Target, a cyanobacterial (Cyanophyceae) glycosyltransferase subfamily 4-like N-terminal domain-containing protein: MSRKLLFISTPVGFLGSGDGGGVELTIYNLARTLNKQGYAVRVVAPEASQLHDIPLITIAGNAQISAQSQGREAPILMPENAVLANMWHYAQQVQNEYDLIVNFAYDWLPFYLTPFFATPVAHLVSMASVSLAMDHIIPGLPR

Starting antibody Fv: VH: EVQLQQSGAELVKPGASVKLSCTASGFEFIGYALHWVKQRPEQGLEWIGRIQPLNGYTKYDPKFQGKATITADTSSNTAYLQLSSLTSEDTAVYYCARLGNDNYWGQGTTLTVSS VL: DIVLTQSQKFMSTSVGDRVSVTCKASQNTKYPYAWYQQKPGQSPKALIYSTSYRYSGVPDRFTGSGSGTDFTLTISNVQSEDLAEYFCQQFNSGLITFGGGTKLEIK

Co-folded model of the target and the binder:
Amino acid sequence: MSRKLLFISTPVGFLGSGDGGGVELTIYNLARTLNKQGYAVRVVAPEASQLHDIPLITIAGNAQISAQSQGREAPILMPENAVLANMWHYAQQVQNEYDLIVNFAYDWLPFYLTPFFATPVAHLVSMASVSLAMDHIIPGLPR
Amino acid sequence: EVQLQQSGAELVKPGASVKLSCTASGFEFIGYALHWVKQRPEQGLEWIGRIQPLNGYTKYDPKFQGKATITADTSSNTAYLQLSSLTSEDTAVYYCARLGNDNYWGQGTTLTVSS
Amino acid sequence: DIVLTQSQKFMSTSVGDRVSVTCKASQNTKYPYAWYQQKPGQSPKALIYSTSYRYSGVPDRFTGSGSGTDFTLTISNVQSEDLAEYFCQQFNSGLITFGGGTKLEIK
Repeated sequence: MSRKLLFISTPVGFLGSGDGGGVELTIYNLARTLNKQGYAVRVVAPEASQLHDIPLITIAGNAQISAQSQGREAPILMPENAVLANMWHYAQQVQNEYDLIVNFAYDWLPFYLTPFFATPVAHLVSMASVSLAMDHIIPGLPR
Repeated sequence: EVQLQQSGAELVKPGASVKLSCTASGFEFIGYALHWVKQRPEQGLEWIGRIQPLNGYTKYDPKFQGKATITADTSSNTAYLQLSSLTSEDTAVYYCARLGNDNYWGQGTTLTVSS
Repeated sequence: DIVLTQSQKFMSTSVGDRVSVTCKASQNTKYPYAWYQQKPGQSPKALIYSTSYRYSGVPDRFTGSGSGTDFTLTISNVQSEDLAEYFCQQFNSGLITFGGGTKLEIK
């Protein structure tokens, strides 16, 4: 039985918008490569997202400004009806169908929620800087 | 196989309300928004709104605010469209659909509003 | 709000011809375009997503193109079964907008 992976996309823009920068391409290339290797990868992304030949679940909600464009001391802002929260709500509901959840969002919420998931969560965060809130959260999380 | 099975045709009087249903199978109901689309005879497609079954959040075209109410029941994998204060302008075929990267349409429900 | 305009309500063509259905958006946005076919008496069927990609099972003679506010569905080598109405569609900030439709008649 192939391993089932759930990718949770960036809340910045939508896949295909370019607003998520290199993260959009990383998600696509990794999902495509793992699927070719016999994994079962599905991607959760904001409404309006599109991926070619990759199974995609789209979740409504308001997008966020990229944390990479903010300074380390800037607050991490979560909008009303945040798409990031909705995507992780979906992940919580379906986690028992997956062997691993993979976070691609640079935000405090996925790190804060990780200890409450039964399914393992891996964080593929490429930013060099971390907000003050994330510094407080990260020391308590499994790696 | 993905299916969106809609309720049967309705004949109702002006001023009444009606509740149309759309039952989903072959996919994970909470993972996709369900849309409702109106088509009057010999006319184009009008988007009414959609619901996100995950959390019950809805969005409507302003034209249908106050006319349409979309709900979902995750225990039965069924979305509903309720139309109130019916007039002859509500006579149409109503579709439910899963739109986006994958695209699936129900068979449509004909609503006739007649005295 | 985005308005999608299909300026030609009716088009007539012959089997084997090449025909283009146009759609113009009132604003340039990053949101993707789609094209739908509706044959008489049937539910709509999706043809094109993300401006130019065909859904599975859609014949190669259907191609989508465009940029900015101008989008086109081209049907090459038109077949008699292509008798249908064609709609463009766009997502925009959680709303969906359809064009007014273009009815293609085959002589």

The site spans a helix bearing N86, H89 and Y90, a strand from L56 to I59, and loops around F14 and E47 to H52. Binder residues are prefixed VH or VL and numbered sequentially along each chain; unprefixed residues are the target's. All structures and outcomes here are computed rather than measured. Each candidate is built from the best design so far, called the template.

## Candidate 1

Where does VH Q52H/N101Y land relative to the starting template?

Far below it, by prediction. In the template, VH Q52 and VH N101 hydrogen-bond to the backbones of A60 and L51. Bulkier rings may not fit where these amides do, but the variant cannot be placed reliably, so the cause is uncertain.

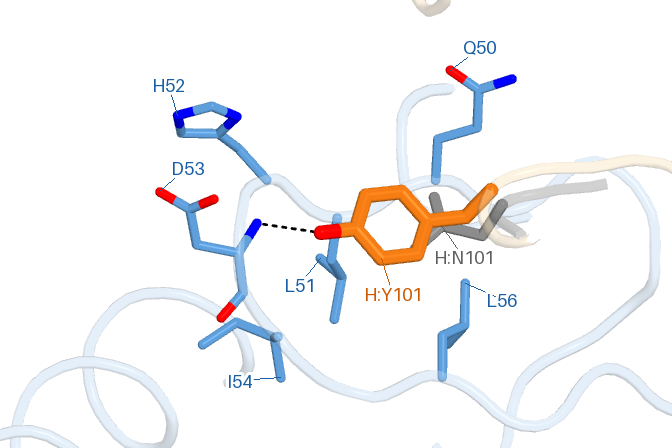
VH N101Y is shown near L51 and L56, with the old side chain gray, the new one orange and target residues blue. These views use one predicted model apiece and draw its polar contacts as dashes; some don't hold up in repeat predictions, and the text doesn't count them.

## Candidate 2

How does predicted binding shift, if at all, with VH Y32K/R50W?

It shifts sharply downward, leaving no trustworthy bound structure. VH Y32 ordinarily bonds to R42 and rests against I57, while VH R50 forms a salt bridge with E47. Lysine could repel R42, and tryptophan cannot supply the charge that E47 pairs with.

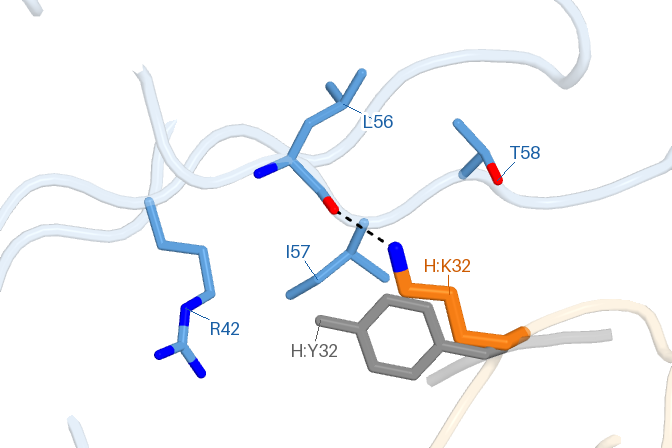
VH Y32K is shown beside R42 and I57.

## Candidate 3

Does VL F91M push the affinity up or down?

Up, the model predicts, and this becomes the template. Both side chains lie against E47 and A48 from CDR-L3, so the contacts do not explain the gain. Flexible methionine may settle against this loop more easily than a rigid ring.

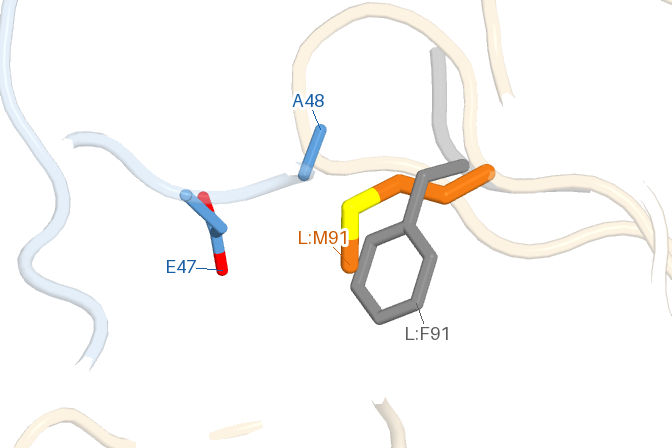
VL F91M is shown with E47 and A48.

## Candidate 4

With VH E28D, does the binder become less sticky toward the target?

No, it is predicted to be about equally sticky, and the template stays. The shorter CDR-H1 acid keeps the hydrogen bond to Y90. It gives up packing against that ring but sits farther from the like charge of E97, effects that may cancel.

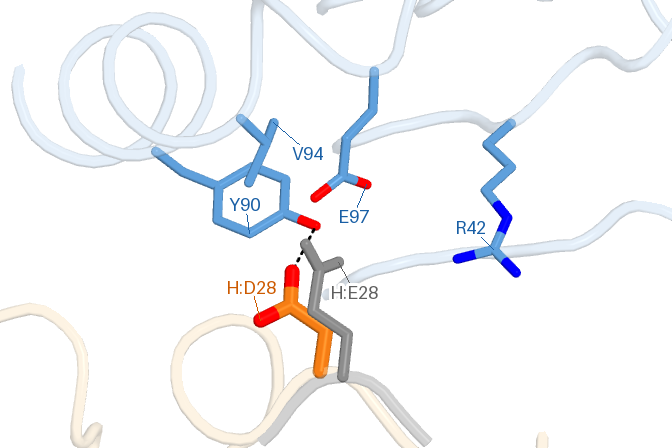
VH E28D is shown near Y90 and E97.

## Candidate 5

Where does VH L54E with VL K30Q stand against the template?

Far below it in the prediction, with no dependable placement. The template's VH L54 nestles against H89 and Y90, and VL K30 pairs with D19. Pressing a charge against those rings is probably costly, and losing the salt bridge may add to it.

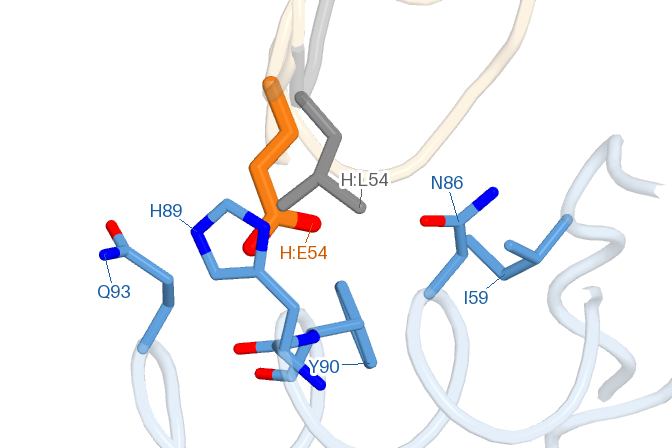
VH L54E, laid onto the earlier design's pose, is shown with H89 and Y90.

## Candidate 6

Which way, if any, does binding move with VH L54I/N101G?

Predicted binding falls steeply, and the complex is too uncertain to read. Glycine has no side chain to replace the bond from VH N101 to the L51 backbone or its contact with L56. Isoleucine branches earlier than leucine and may fit the helix poorly.

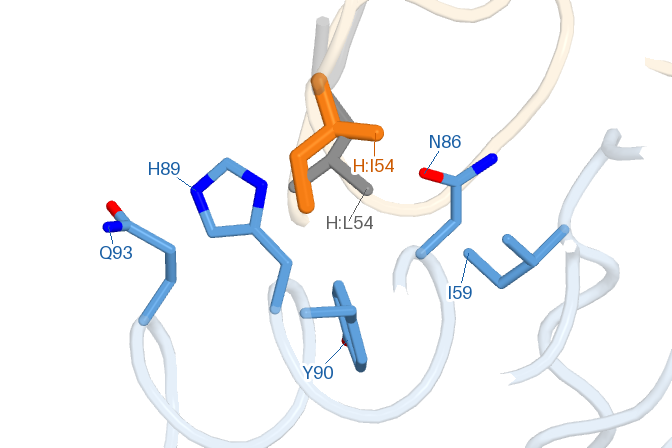
VH L54I is shown facing N86, H89 and Y90.

## Candidate 7

Would VH A33S/Y57D raise or lower the affinity?

It is predicted to raise it, and both mutations enter the template. VH S33 hydrogen-bonds to E47, where alanine had no steady partner, and VH D57 bonds to N81, which tyrosine only grazed. VH G31 and VH Y32 also gain bonds to the backbones of T58 and L56. Small polar groups seem to suit these spots, though neither mutation can be credited alone.

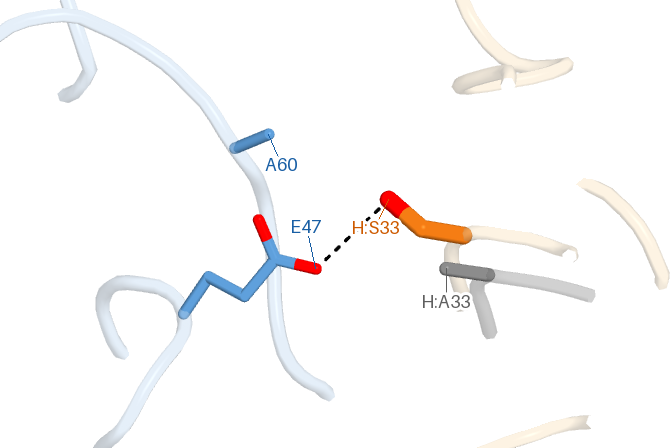
VH A33S is shown with E47 and A60.

## Candidate 8

Does VH G31Y/Y32E loosen the binder's hold?

Yes, the modelled hold is much weaker. VH Y31 reaches Y90 but loses glycine's backbone bond to T58. VH E32 merely brushes I57, without tyrosine's bonds to R42 and L56. VH I30 also leaves Y90 and Q93, suggesting that CDR-H1 is pushed out of position.

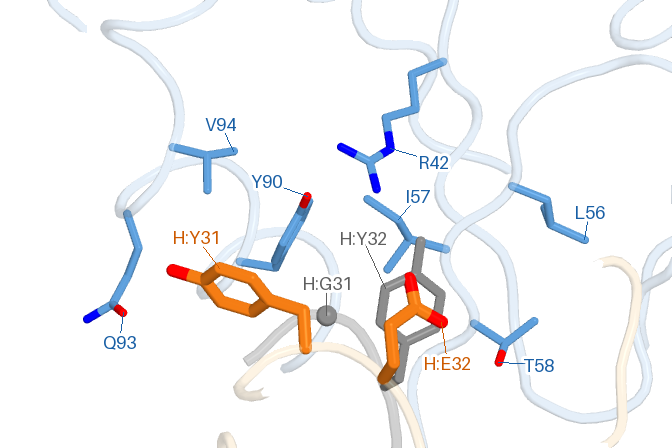
VH G31Y/Y32E is shown among R42, I57, T58 and Y90.

## Candidate 9

How does VH Q52I/L54V compare with the template?

It is computed to fall far below, with no reliable bound arrangement. In CDR-H2, isoleucine cannot reproduce glutamine's side-chain bond to the A60 backbone. Valine may also be too short to cover I59, N86, H89 and Y90 as leucine does.

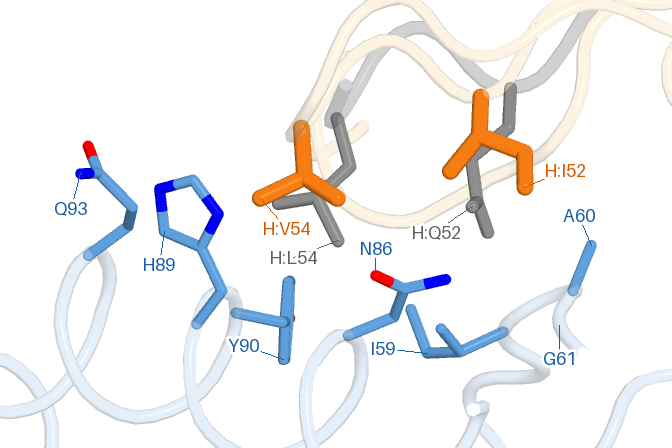
VH Q52I/L54V is shown with I59, A60, H89 and Y90.

## Candidate 10

Does binding shift with VL K30Q/Y53R?

Not appreciably in the prediction, so neither mutation is kept. VL Q30 loses the D19 salt bridge and only skims F14 and S17. VL R53 keeps tyrosine's contact with H52 and adds a hydrogen bond. That gain may offset the loss, or both may be minor.

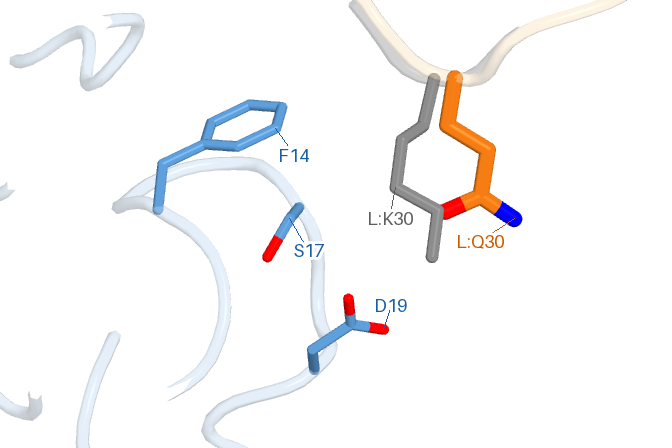
VL K30Q is shown near F14, S17 and D19.

## Candidate 11

Does VH Y32F with VL Y53I send the affinity up or down?

Neither direction, it seems from the model, and the template stands. VH F32 loses the bonds to R42 and L56 but lies against L56 and I57, while VL I53 lets go of H52. The ring at VH 32 therefore appears to matter more than its hydroxyl.

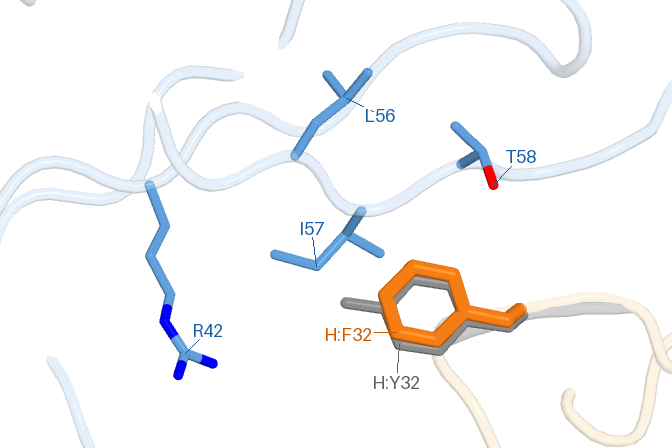
VH Y32F is shown with R42, L56 and I57.

## Candidate 12

Is the binder less sticky with VH E28D/D57Y?

Yes, it is expected to be less sticky. VH D28 still bonds to Y90, though here it stays near E97. VH Y57 touches N81 without aspartate's hydrogen bond. Since VH E28D alone is neutral on an earlier template, the return to tyrosine is the likelier cause.

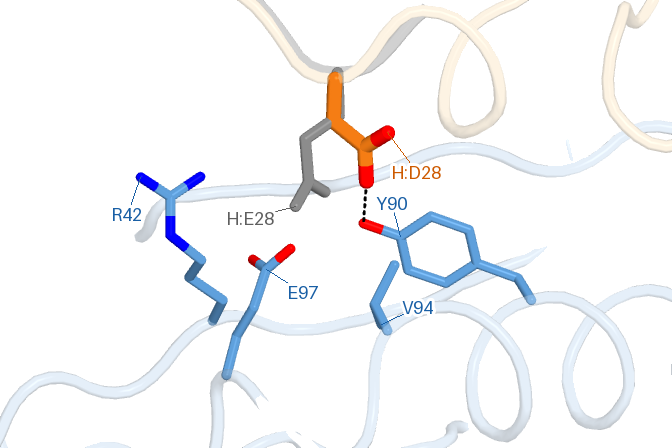
VH E28D is shown with R42, Y90, V94 and E97.

## Candidate 13

Where does VL P32R/Y49K land relative to the template?

Below it, as modelled. VL R32 trades proline's contact with F14 for a bond to the G16 backbone. In the framework, VL K49 trades H52 for a bond to the L51 backbone. Across the interface, VH Q52 loses its A60 bond, so the new bonds may come at the price of a shifted fit.

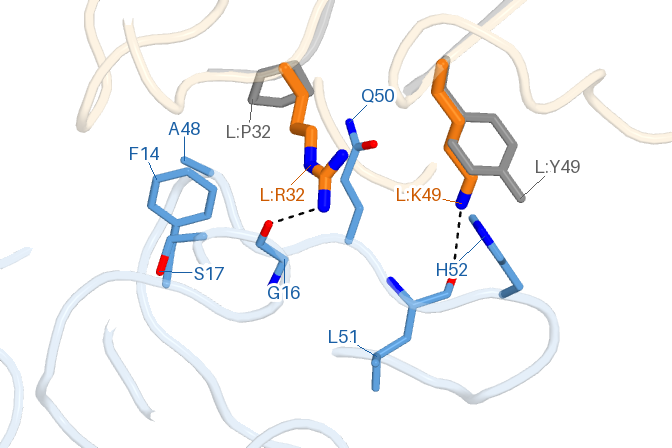
VL P32R/Y49K is shown among F14, G16, Q50, L51 and H52.

## Candidate 14

What happens to binding with VL P32K alone?

Predicted binding shifts downward. Proline sits against F14 and Q50, whereas lysine makes only glancing contact with G16 and Q50, and VH Q52 switches its bond from A60 to T58. This CDR-L1 position seems to prefer a compact, nonpolar residue to a long, charged one.

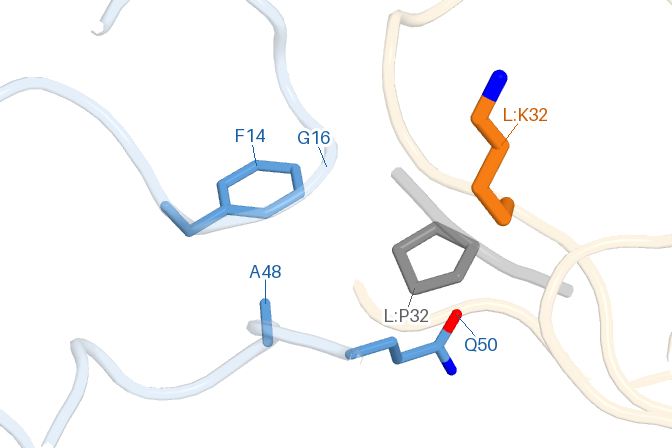
VL P32K is shown with F14, G16 and Q50.

## Candidate 15

Does VH S33G with VL T51A push the affinity up or down?

Up, by prediction, and both are carried forward. VH G33 gives up the E47 bond and just grazes T58, while VL 51 has no steady contact before or after. Nearby, VL P32 moves from Q50 to A48, and VL Y49 bonds to the A48 backbone instead of H52. Direct contacts do not explain the gain; smaller residues may let the loops reseat.

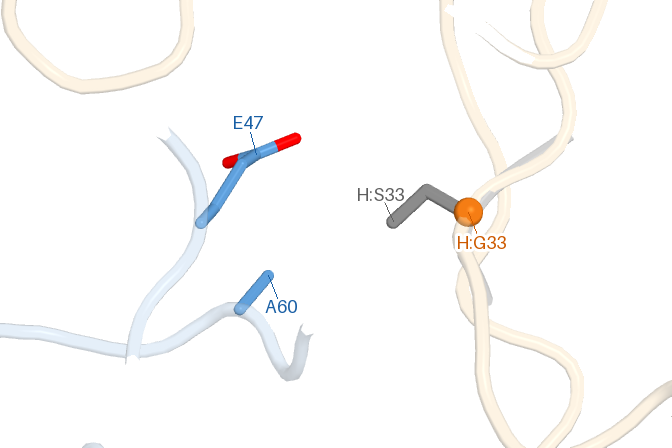
VH S33G is shown near E47 and A60.

## Candidate 16

With VH L54I and VL G94T, does the binder grip less well?

Yes, its predicted grip weakens. VH I54 keeps H89 and Y90 but loses I59 and N86, while VL T94 presses against E47, which glycine hardly reached. CDR-H1 loses its bonds to the T58 and L56 backbones, and new bonds elsewhere, including VH Y32 to R42, apparently do not compensate.

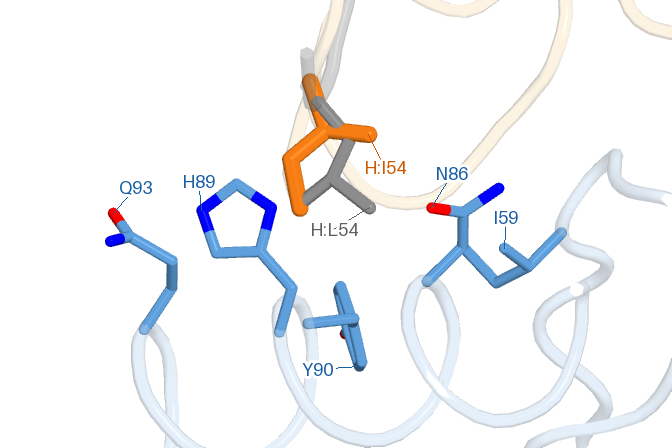
VH L54I is shown with I59, N86, H89 and Y90.

## Candidate 17

Where does VH Q52P/L54S sit relative to the template?

Far below it in the computation, which yields no credible complex. Proline cannot donate glutamine's bond to A60 and may distort CDR-H2. Serine is probably too small and polar to replace leucine between I59 and the helix.

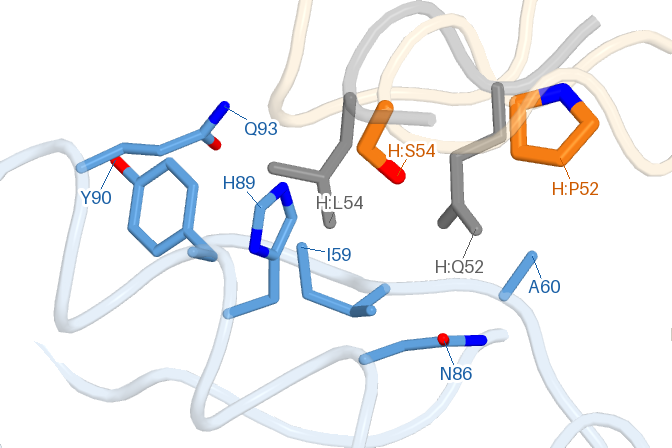
VH Q52P/L54S is shown with I59, A60, H89 and Y90.

## Which design comes out best?

Candidate 15 is predicted to bind far better than the start, with a confidently modelled interface. It carries VH A33G/Y57D and VL T51A/F91M.

Its sequence: VH: EVQLQQSGAELVKPGASVKLSCTASGFEFIGYGLHWVKQRPEQGLEWIGRIQPLNGDTKYDPKFQGKATITADTSSNTAYLQLSSLTSEDTAVYYCARLGNDNYWGQGTTLTVSS VL: DIVLTQSQKFMSTSVGDRVSVTCKASQNTKYPYAWYQQKPGQSPKALIYSASYRYSGVPDRFTGSGSGTDFTLTISNVQSEDLAEYFCQQMNSGLITFGGGTKLEIK

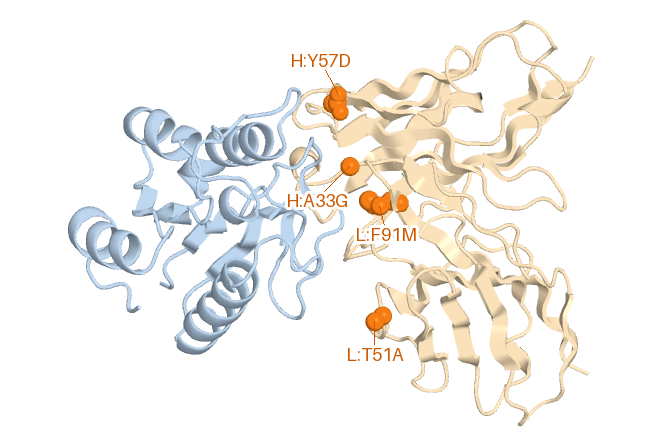
The final complex is shown with the target pale blue, the binder pale orange and side chains that differ from the start as orange spheres.

## What does this target want from a binder?

The predictions favor leucine at VH 54 against I59 and the helix, and amides at VH 52 and VH 101 that bond to target backbone. Along the strand, they favor glycine at VH 31 and an aromatic ring at VH 32. E47 is met by arginine at VH 50. These preferences are inferred from paired mutations, so their individual weights are uncertain.

Single mutations support methionine at VL 91 beside E47 and A48, and proline at VL 32 beside F14. Small residues at VH 33 and VL 51 and aspartate at VH 57 accompany predicted gains, while VH 28, VL 30 and VL 53 appear more tolerant.

The predictions argue against long positive side chains at VL 32, bulky rings in place of the backbone-binding residues, and charged, shorter or beta-branched replacements for VH L54.